The binder covers a surface of a bacterial DUF5329 domain-containing protein where helices and strands meet a serine-rich loop, an area with many arginines and lysines. The binder is a nanobody, numbered sequentially along its chain. All structures and binding effects here are computed, not measured.

Target: MAPLFRAAFLWVLLTSPFPVAARHLAPVEEIEHLLVYIEQSGCAFIRNGREHSAAEARAHIEKKYSHVRDRVETAEEWIEYAAARSSLSGRPYRVLCNSAEMSSADWLRAELEKFRSE

Starting binder: QVQLQESGGGLVQPGGSLRLSCAASGRTDGPADMGWFRQAPGKGREFVASIEAIDGYTDYTDSVKGRFTISRDNAKNTMYLQMNNLKPEDTATYYCARYDYRDGLPASRRDFHWGQGTQVTVSS

Predicted structure:
């Protein structure tokens, strides 16, 4: 009884399209990782043509997220809704790391993919 | 639902000033970004200025930067656009726009709430 149940248990876990641990990661944990990633990046953050510190960027995005929390179901939605652009102007947020500038959305999407592969 | 009513437009000489108002009524108690767009005859509606609900952070299109100032009085549910040193190219219908975060995030400008517009004419 015990060896066959243990083998069947392991087989079910191995055949899952996603590891059990990865499937249990809540969007909140992924979003918190991205917020920490922003804050610890050492990058400058460009919103509407003006530079902000990483701490200021985190604070702004967290506040924006607090107003849409019930509508955000995935970290991808969080990036798009809170971290990608100004709502009325549509101006993309940018990040400047070691003189390399890129969209904040692409920068965060790359880190999300890396986080999920761990 | 929210309704937006612009006022304060008119005829002014180049170099003059106008102050536009946008009064919001109805569903006004949520966090909402607000802004101004303008449309000259035969042209598309262009972004002018915005003020964010979160921190009052402002943005301006380059052609008005330093001349126009957006502000908001949350107690009156009213947004303003102070327009100084007006130029003939500022002639347009000015529209107030509002986006309430409780409605989700906008996929396009069609998701904004719009006023009916107020005319600004700058001519000698």
């Amino acid at each position: 009884m015990a060896p066959l149940f243990r083998a069947a248990f392991l087989w079910v876990l191995l055949t899952s399209p996603f590891p059990v641990a990865a499937r249990h990661l809540a969007p909140v944990e992924e979003i918190e990782h991205l917020l920490v990633y922003i804050e610890q990046s050492g990058c400058a953050f460009i919103r509407n043509g003006r530079e902000h510190s990483a701490a200021e960027a985190r604070a702004h995005i967290e506040k924006k997220y607090s107003h849409v929390r019930d509508r955000v179901e995935t970290a991808e939605e969080w990036i798009e809704y809170a971290a990608a652009r100004s709502s009325l102007s549509g101006r993309p947020y940018r990040v400047l790391c070691n003189s390399a500038e890129m969209s904040s959305a692409d920068w965060l999407r790359a880190e999300l993919e890396k986080f999920r592969s761990e | 639902q929210v309704q937006l009513q612009e006022s304060g437009g008119g005829l002014v000489q180049p170099g003059g000033s106008l102050r536009l108002s946008c009064a919001a009524s109805g569903r006004t108690d949520g966090p909402a970004d607000m802004g101004w767009f303008r449309q000259a005859p035969g042209k598309g509606r262009e972004f002018v200025a915005s003020i964010e609900a979160i921190d009052g952070y402002t943005d301006y299109t380059d052609s008005v930067k330093g001349r126009f100032t957006i502000s908001r009085d949350n107690a009156k549910n009213t947004m303003y656009l102070q327009m100084n040193n007006l130029k003939p190219e500022d002639t347009a219908t000015y529209y107030c726009a509002r986006y309430d975060y409780r409605d989700g995030l906008p996929a396009s400008r069609r998701d904004f709430h719009w006023g009916q517009g107020t005319q600004v004419t700058v001519s000698s």

Each step mutates the current lead, which is initially the starting binder.

## Step 1

Q: What is the net effect on binding when the current lead is altered to give P31→S/G35→F?

A: A large predicted loss. In CDR1, P31 rests against target H67 and G35 lies just within reach of target L88. The variant has no reliable pose. Phenylalanine may crowd the space beside L88, but the mutations are not tested separately here. The lead stays.

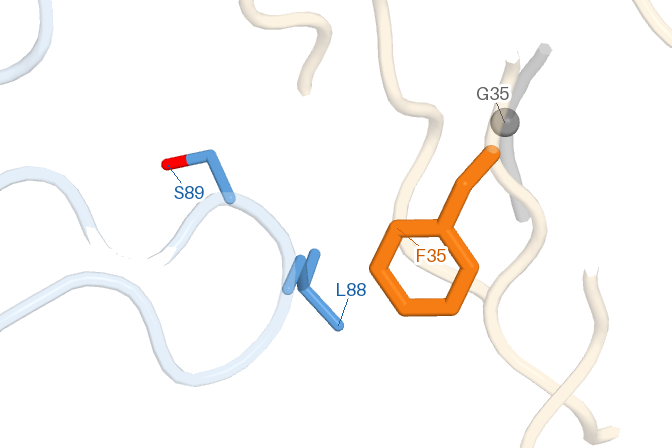
G35→F near target L88 and S89, with the old side chain gray, the new one orange and target residues blue. These views use one predicted model apiece and draw its polar contacts as dashes; the discussion ignores those that don't recur across predictions.

## Step 2

Q: What happens to affinity when A107→G is introduced?

A: Predicted affinity rises. In CDR3, A107 makes no consistent contact, whereas G107 forms a backbone-to-backbone hydrogen bond with target S87. Binder D33 and F47 also gain packing against target S87 and L88, respectively. Glycine's small size and flexibility probably let the backbones meet. This variant becomes the current lead.

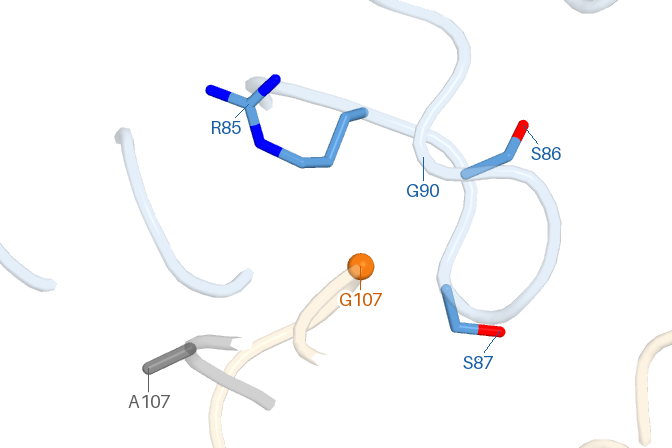
A107→G near target R85, S86, S87 and G90, with the old binder laid onto the new pose.

## Step 3

Q: Would E52→D bind more weakly than the current lead, or more strongly?

A: Probably neither; the predictions are roughly equal. In CDR2, E52 hydrogen-bonds to target H60 and forms a salt bridge with target K64. The shorter aspartate loses the bridge but keeps the hydrogen bond and packs against H60, which may compensate. E52 stays for now.

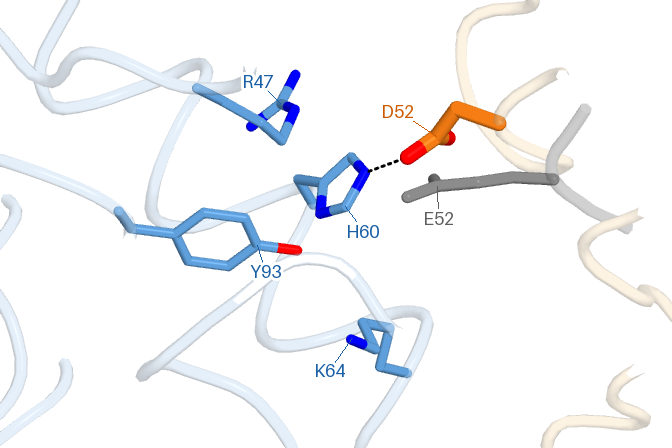
E52→D among target R47, H60, K64 and Y93.

## Step 4

Q: Is Y57→F/P106→I positive, negative or null for affinity?

A: Negative, in the prediction. Y57 in CDR2 lies against target R47, N48, R50 and H52, hydrogen-bonding to H52 and the R47 backbone. Phenylalanine lacks the hydroxyl and loses those bonds and the N48 contact. In CDR3, I106 touches target Y81 and S87 as proline does, though it may loosen the loop. Either mutation could be responsible, and neither is kept.

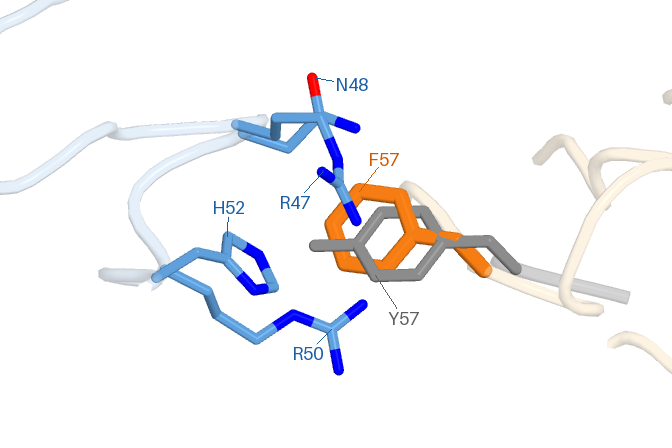
Y57→F beside target R47, N48, R50 and H52.

## Step 5

Q: Would P31→L/I54→P hurt the binder's grip?

A: Yes, it is expected to weaken binding. L31 keeps the contact with target H67 and adds K63. In CDR2, I54 lies along target K63, K64 and H67, while P54 trades H67 for H60. New hydrogen bonds appear nearby, but binder Y57 loses its bond to the target R47 backbone. Moving prolines may reshape both loops unfavorably. The lead is unchanged.

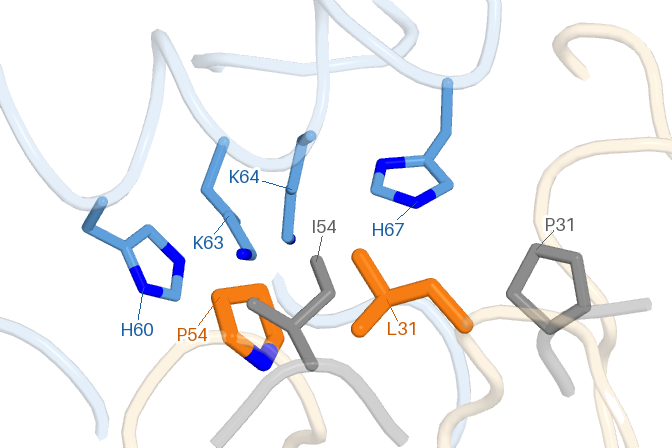
I54→P and P31→L along target H60, K63, K64 and H67.

## Step 6

Q: What is the net effect of M34→I/Y101→L?

A: A net loss in predicted binding. Position 34 in CDR1 only grazes target L88 with either side chain. Y101 in CDR3 lies across target K64, H67 and V68, and its backbone hydrogen-bonds to R71; leucine retains only H67. The reduced coverage may contribute in this setting, but neither mutation is isolated. The pair is dropped.

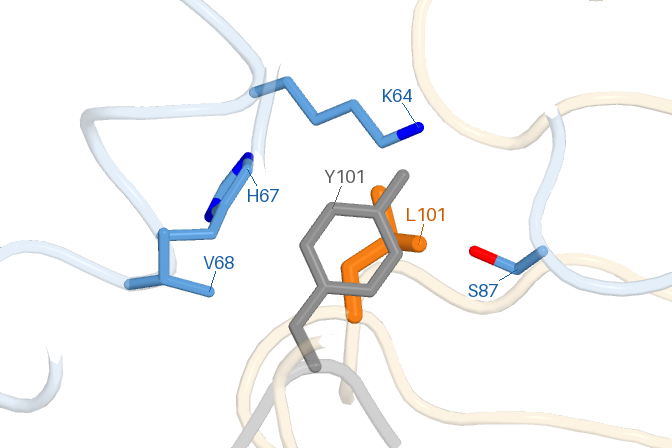
Y101→L near target K64, H67, V68 and S87.

## Step 7

Q: What happens to affinity when Y57→S/D103→S is introduced?

A: Predicted affinity rises. Serine 57 gives up the tyrosine's packing and hydrogen bonds and merely brushes target R47. Position 103 in CDR3 stays at the fringe of target R71, while binder I54 shifts from target H67 toward H60. These contacts do not explain the gain, but they suggest that the tyrosine's bonds are dispensable. Both mutations enter the current lead.

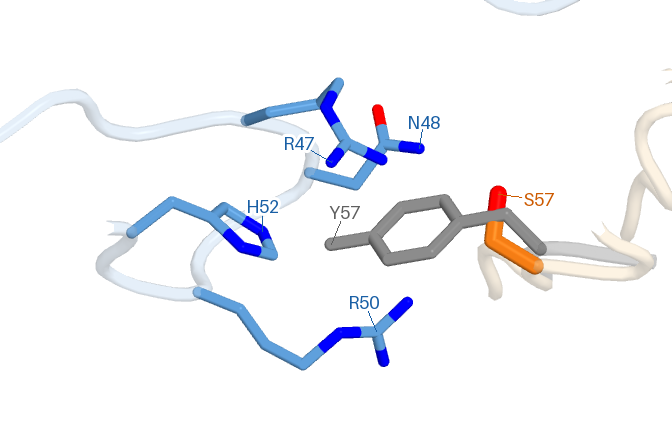
Y57→S beside target R47, N48, R50 and H52.

## Step 8

Q: Would G107→W bind more weakly than the current lead, or more strongly?

A: More weakly, by prediction. Tryptophan packs against target E80 and R85, but the backbone hydrogen bond to target S87 disappears. Alanine also lacks that bond, so a side chain here probably obstructs the close approach that glycine allows. G107 stays.

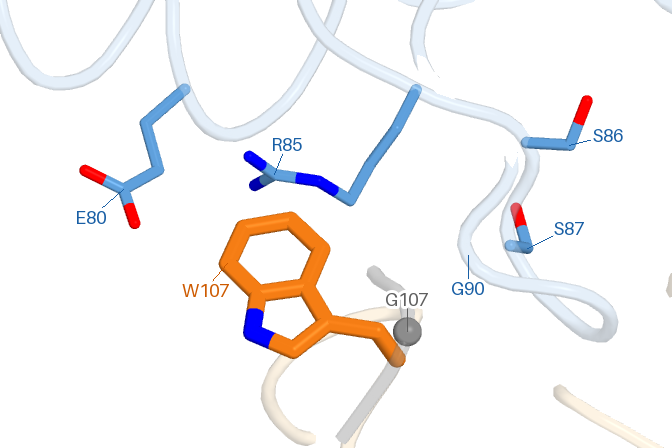
G107→W among target E80, R85, S86, S87 and G90.

## Step 9

Q: Is Y99→H positive, negative or null for affinity?

A: Null, most likely, as modelled. Y99 in CDR3 touches target S87 and L88, and the smaller histidine only S87. Binder Y101 and G104 lose their backbone bonds to target R71, while binder R102 gains a salt bridge with target D70. These changes may offset one another. The lead stays.

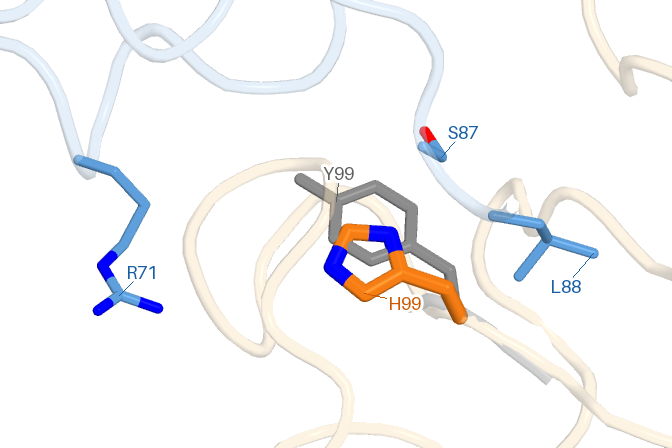
Y99→H near target R71, S87 and L88.

## Step 10

Q: Would D59→G/R102→K/G104→T/F112→Q hurt the binder's grip?

A: Yes, predicted binding weakens. D59 in CDR2 forms a salt bridge with target R91, hydrogen-bonds to S89 and packs against N48; glycine leaves only a faint N48 contact. In CDR3, K102 gains a backbone bond to target R71, and T104 keeps one. Q112 touches target L88 as phenylalanine does and adds a bond to its backbone. Removing an acid from this basic surface is a plausible cause, though not an isolated one. None is kept.

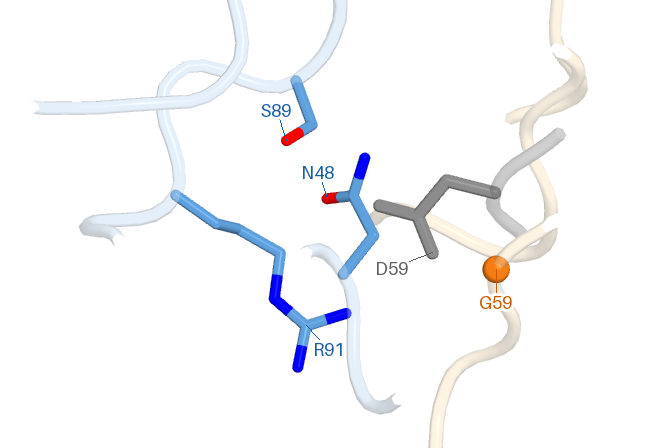
D59→G near target N48, S89 and R91.

## Step 11

Q: What is the net effect of P31→V/Y99→H/Y101→L/S103→D?

A: No net effect is predicted. V31 preserves the contact with target H67, and H99 exchanges packing on target S87 and L88 for a hydrogen bond to S87. L101 keeps target K64 and V68 but loses H67 and R71, while D103 has no stable partner. Leucine 101 thus seems tolerable in this company, so its role in step 6 remains uncertain. The lead is unchanged.

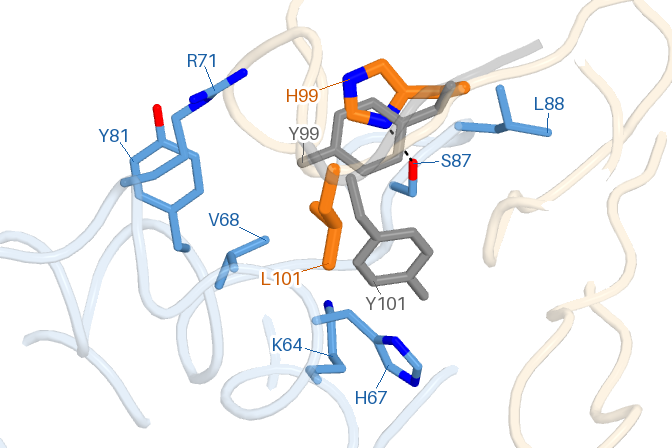
Y101→L and Y99→H near target K64, H67, V68, R71, S87 and L88.

## Step 12

Q: What happens to affinity when M34→I/E52→D/Y99→H/F112→H is introduced?

A: Predicted affinity rises. I34 still skims target L88, D52 keeps the hydrogen bond to target H60, and H99 packs against target S87 and L88. H112 retains the L88 contact and adds a bond to its backbone, which phenylalanine's ring cannot make. Binder D33 now bonds to the backbone of target S87 and L88 in place of the S87 side chain.

E52→D and Y99→H are each about neutral alone in earlier leads, so the gain may come from the other mutations or from the combination. All four enter the current lead.

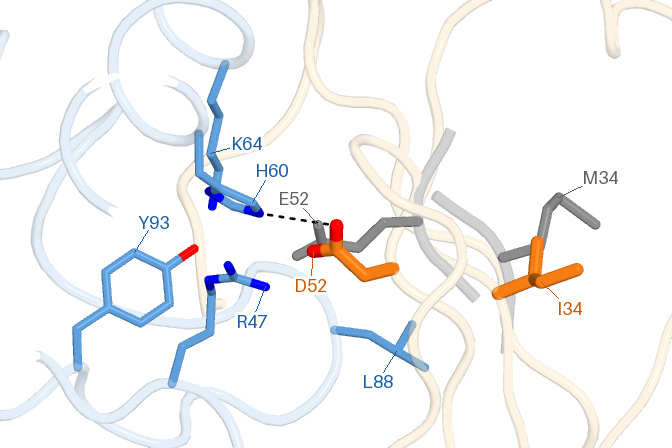
E52→D and M34→I with target R47, H60, K64, L88 and Y93.

## Step 13

Q: Would D33→R bind more weakly than the current lead, or more strongly?

A: Far more weakly, by prediction. D33 in CDR1 hydrogen-bonds to the backbone of target S87 and L88, whereas arginine only packs against L88. Binder D52 and I54 also lose contact with target H60. A short carboxylate can accept bonds from backbone amides; a long, positive side chain cannot, and probably displaces its neighbors. D33 stays.

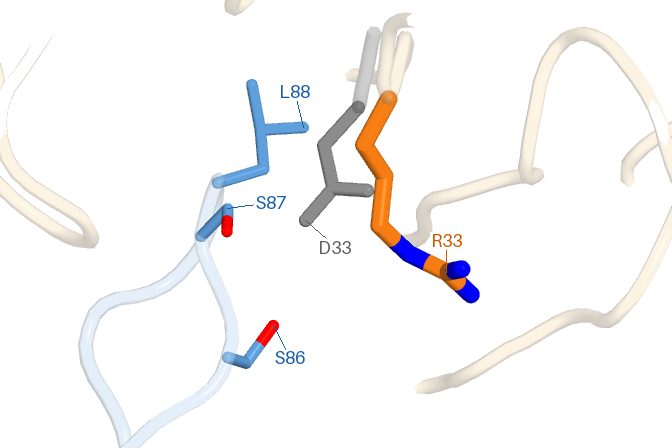
D33→R beside target S86, S87 and L88.

## Step 14

Q: Is Y101→H positive, negative or null for affinity?

A: Null, most likely, in the prediction. Y101 now packs against target K64, H67 and S87. Histidine keeps K64 and H67, loses S87 and gains a hydrogen bond to H67. The smaller polar ring appears to be an even exchange, and the lead retains Y101.

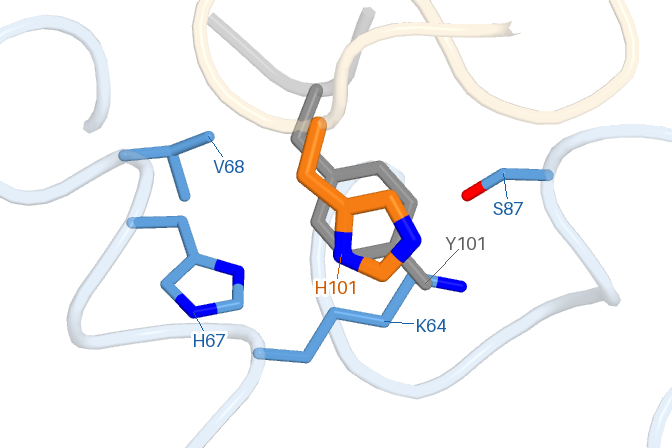
Y101→H near target K64, H67, V68 and S87.

## Step 15

Q: Would G35→L hurt the binder's grip?

A: Yes, predicted binding weakens greatly. Glycine scarcely touches target L88, yet with leucine no dependable pose emerges. This mutation acts alone and echoes the phenylalanine variant of step 1. The absence of a side chain probably leaves room for L88 or preserves the binder's local shape. G35 stays.

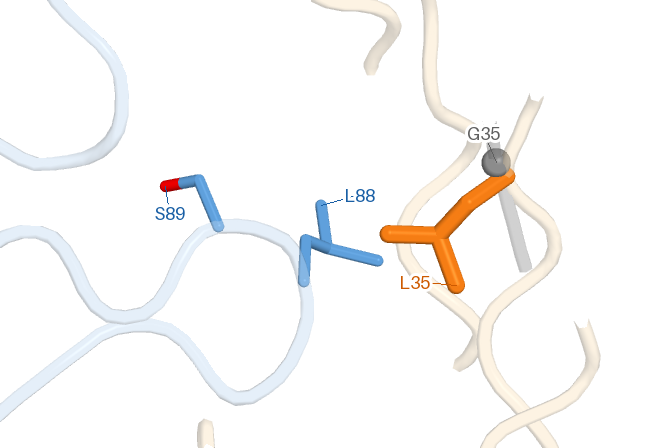
G35→L near target L88 and S89.

## Step 16

Q: What is the net effect of I34→Q/H112→R?

A: A net loss in predicted binding. Q34 remains marginal to target L88, and R112 keeps histidine's packing and backbone bond there. Binder L105 loses contact with target E80, but the contacts explain little. Position 34 usually faces a nanobody's core, where glutamine may fit poorly, and arginine adds positive charge near a basic target. Neither is kept.

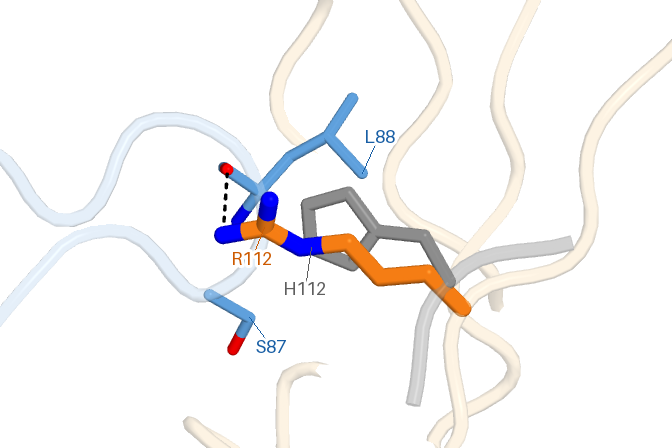
H112→R beside target S87 and L88.

## The resulting design

The best design overall comes from step 12 and carries M34→I/E52→D/Y57→S/Y99→H/D103→S/A107→G/F112→H. It has a confidently modelled interface and is predicted to bind far better than the starting binder.

Final binder: QVQLQESGGGLVQPGGSLRLSCAASGRTDGPADIGWFRQAPGKGREFVASIDAIDGSTDYTDSVKGRFTISRDNAKNTMYLQMNNLKPEDTATYYCARHDYRSGLPGSRRDHHWGQGTQVTVSS

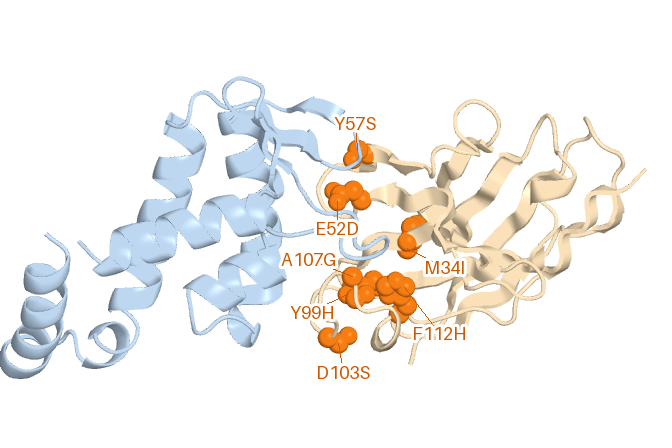
The whole final complex, with the target pale blue, the binder pale orange and side chains that differ from the start as orange spheres.

## What this target wants

The predictions favor a close fit around target S87 and L88. Binder D33 supplies a short acid that bonds to their backbone, G107 allows backbone pairing with S87, and G35 appears to leave needed room. Binder F37, H99 and H112 pack around L88, with H112 also bonding to its backbone, and F47 rests on target S89.

Around that center, the favored design uses acids: binder D55 meets target R47, D59 meets R91, and D52 meets H60, where glutamate also serves. Binder I54 and Y101 cover the target helix from H60 to H67, with histidine an even substitute at 101, and L105 and P106 cover target Y81. Serines at binder 57 and 103 are favored as a pair despite making little contact.

The clearest things to avoid, by prediction, are bulk at binder 35 or 107 and arginine at 33. Removing D59, proline at 54, and glutamine at 34 with arginine at 112 are less certain liabilities, since each appears only in a combination.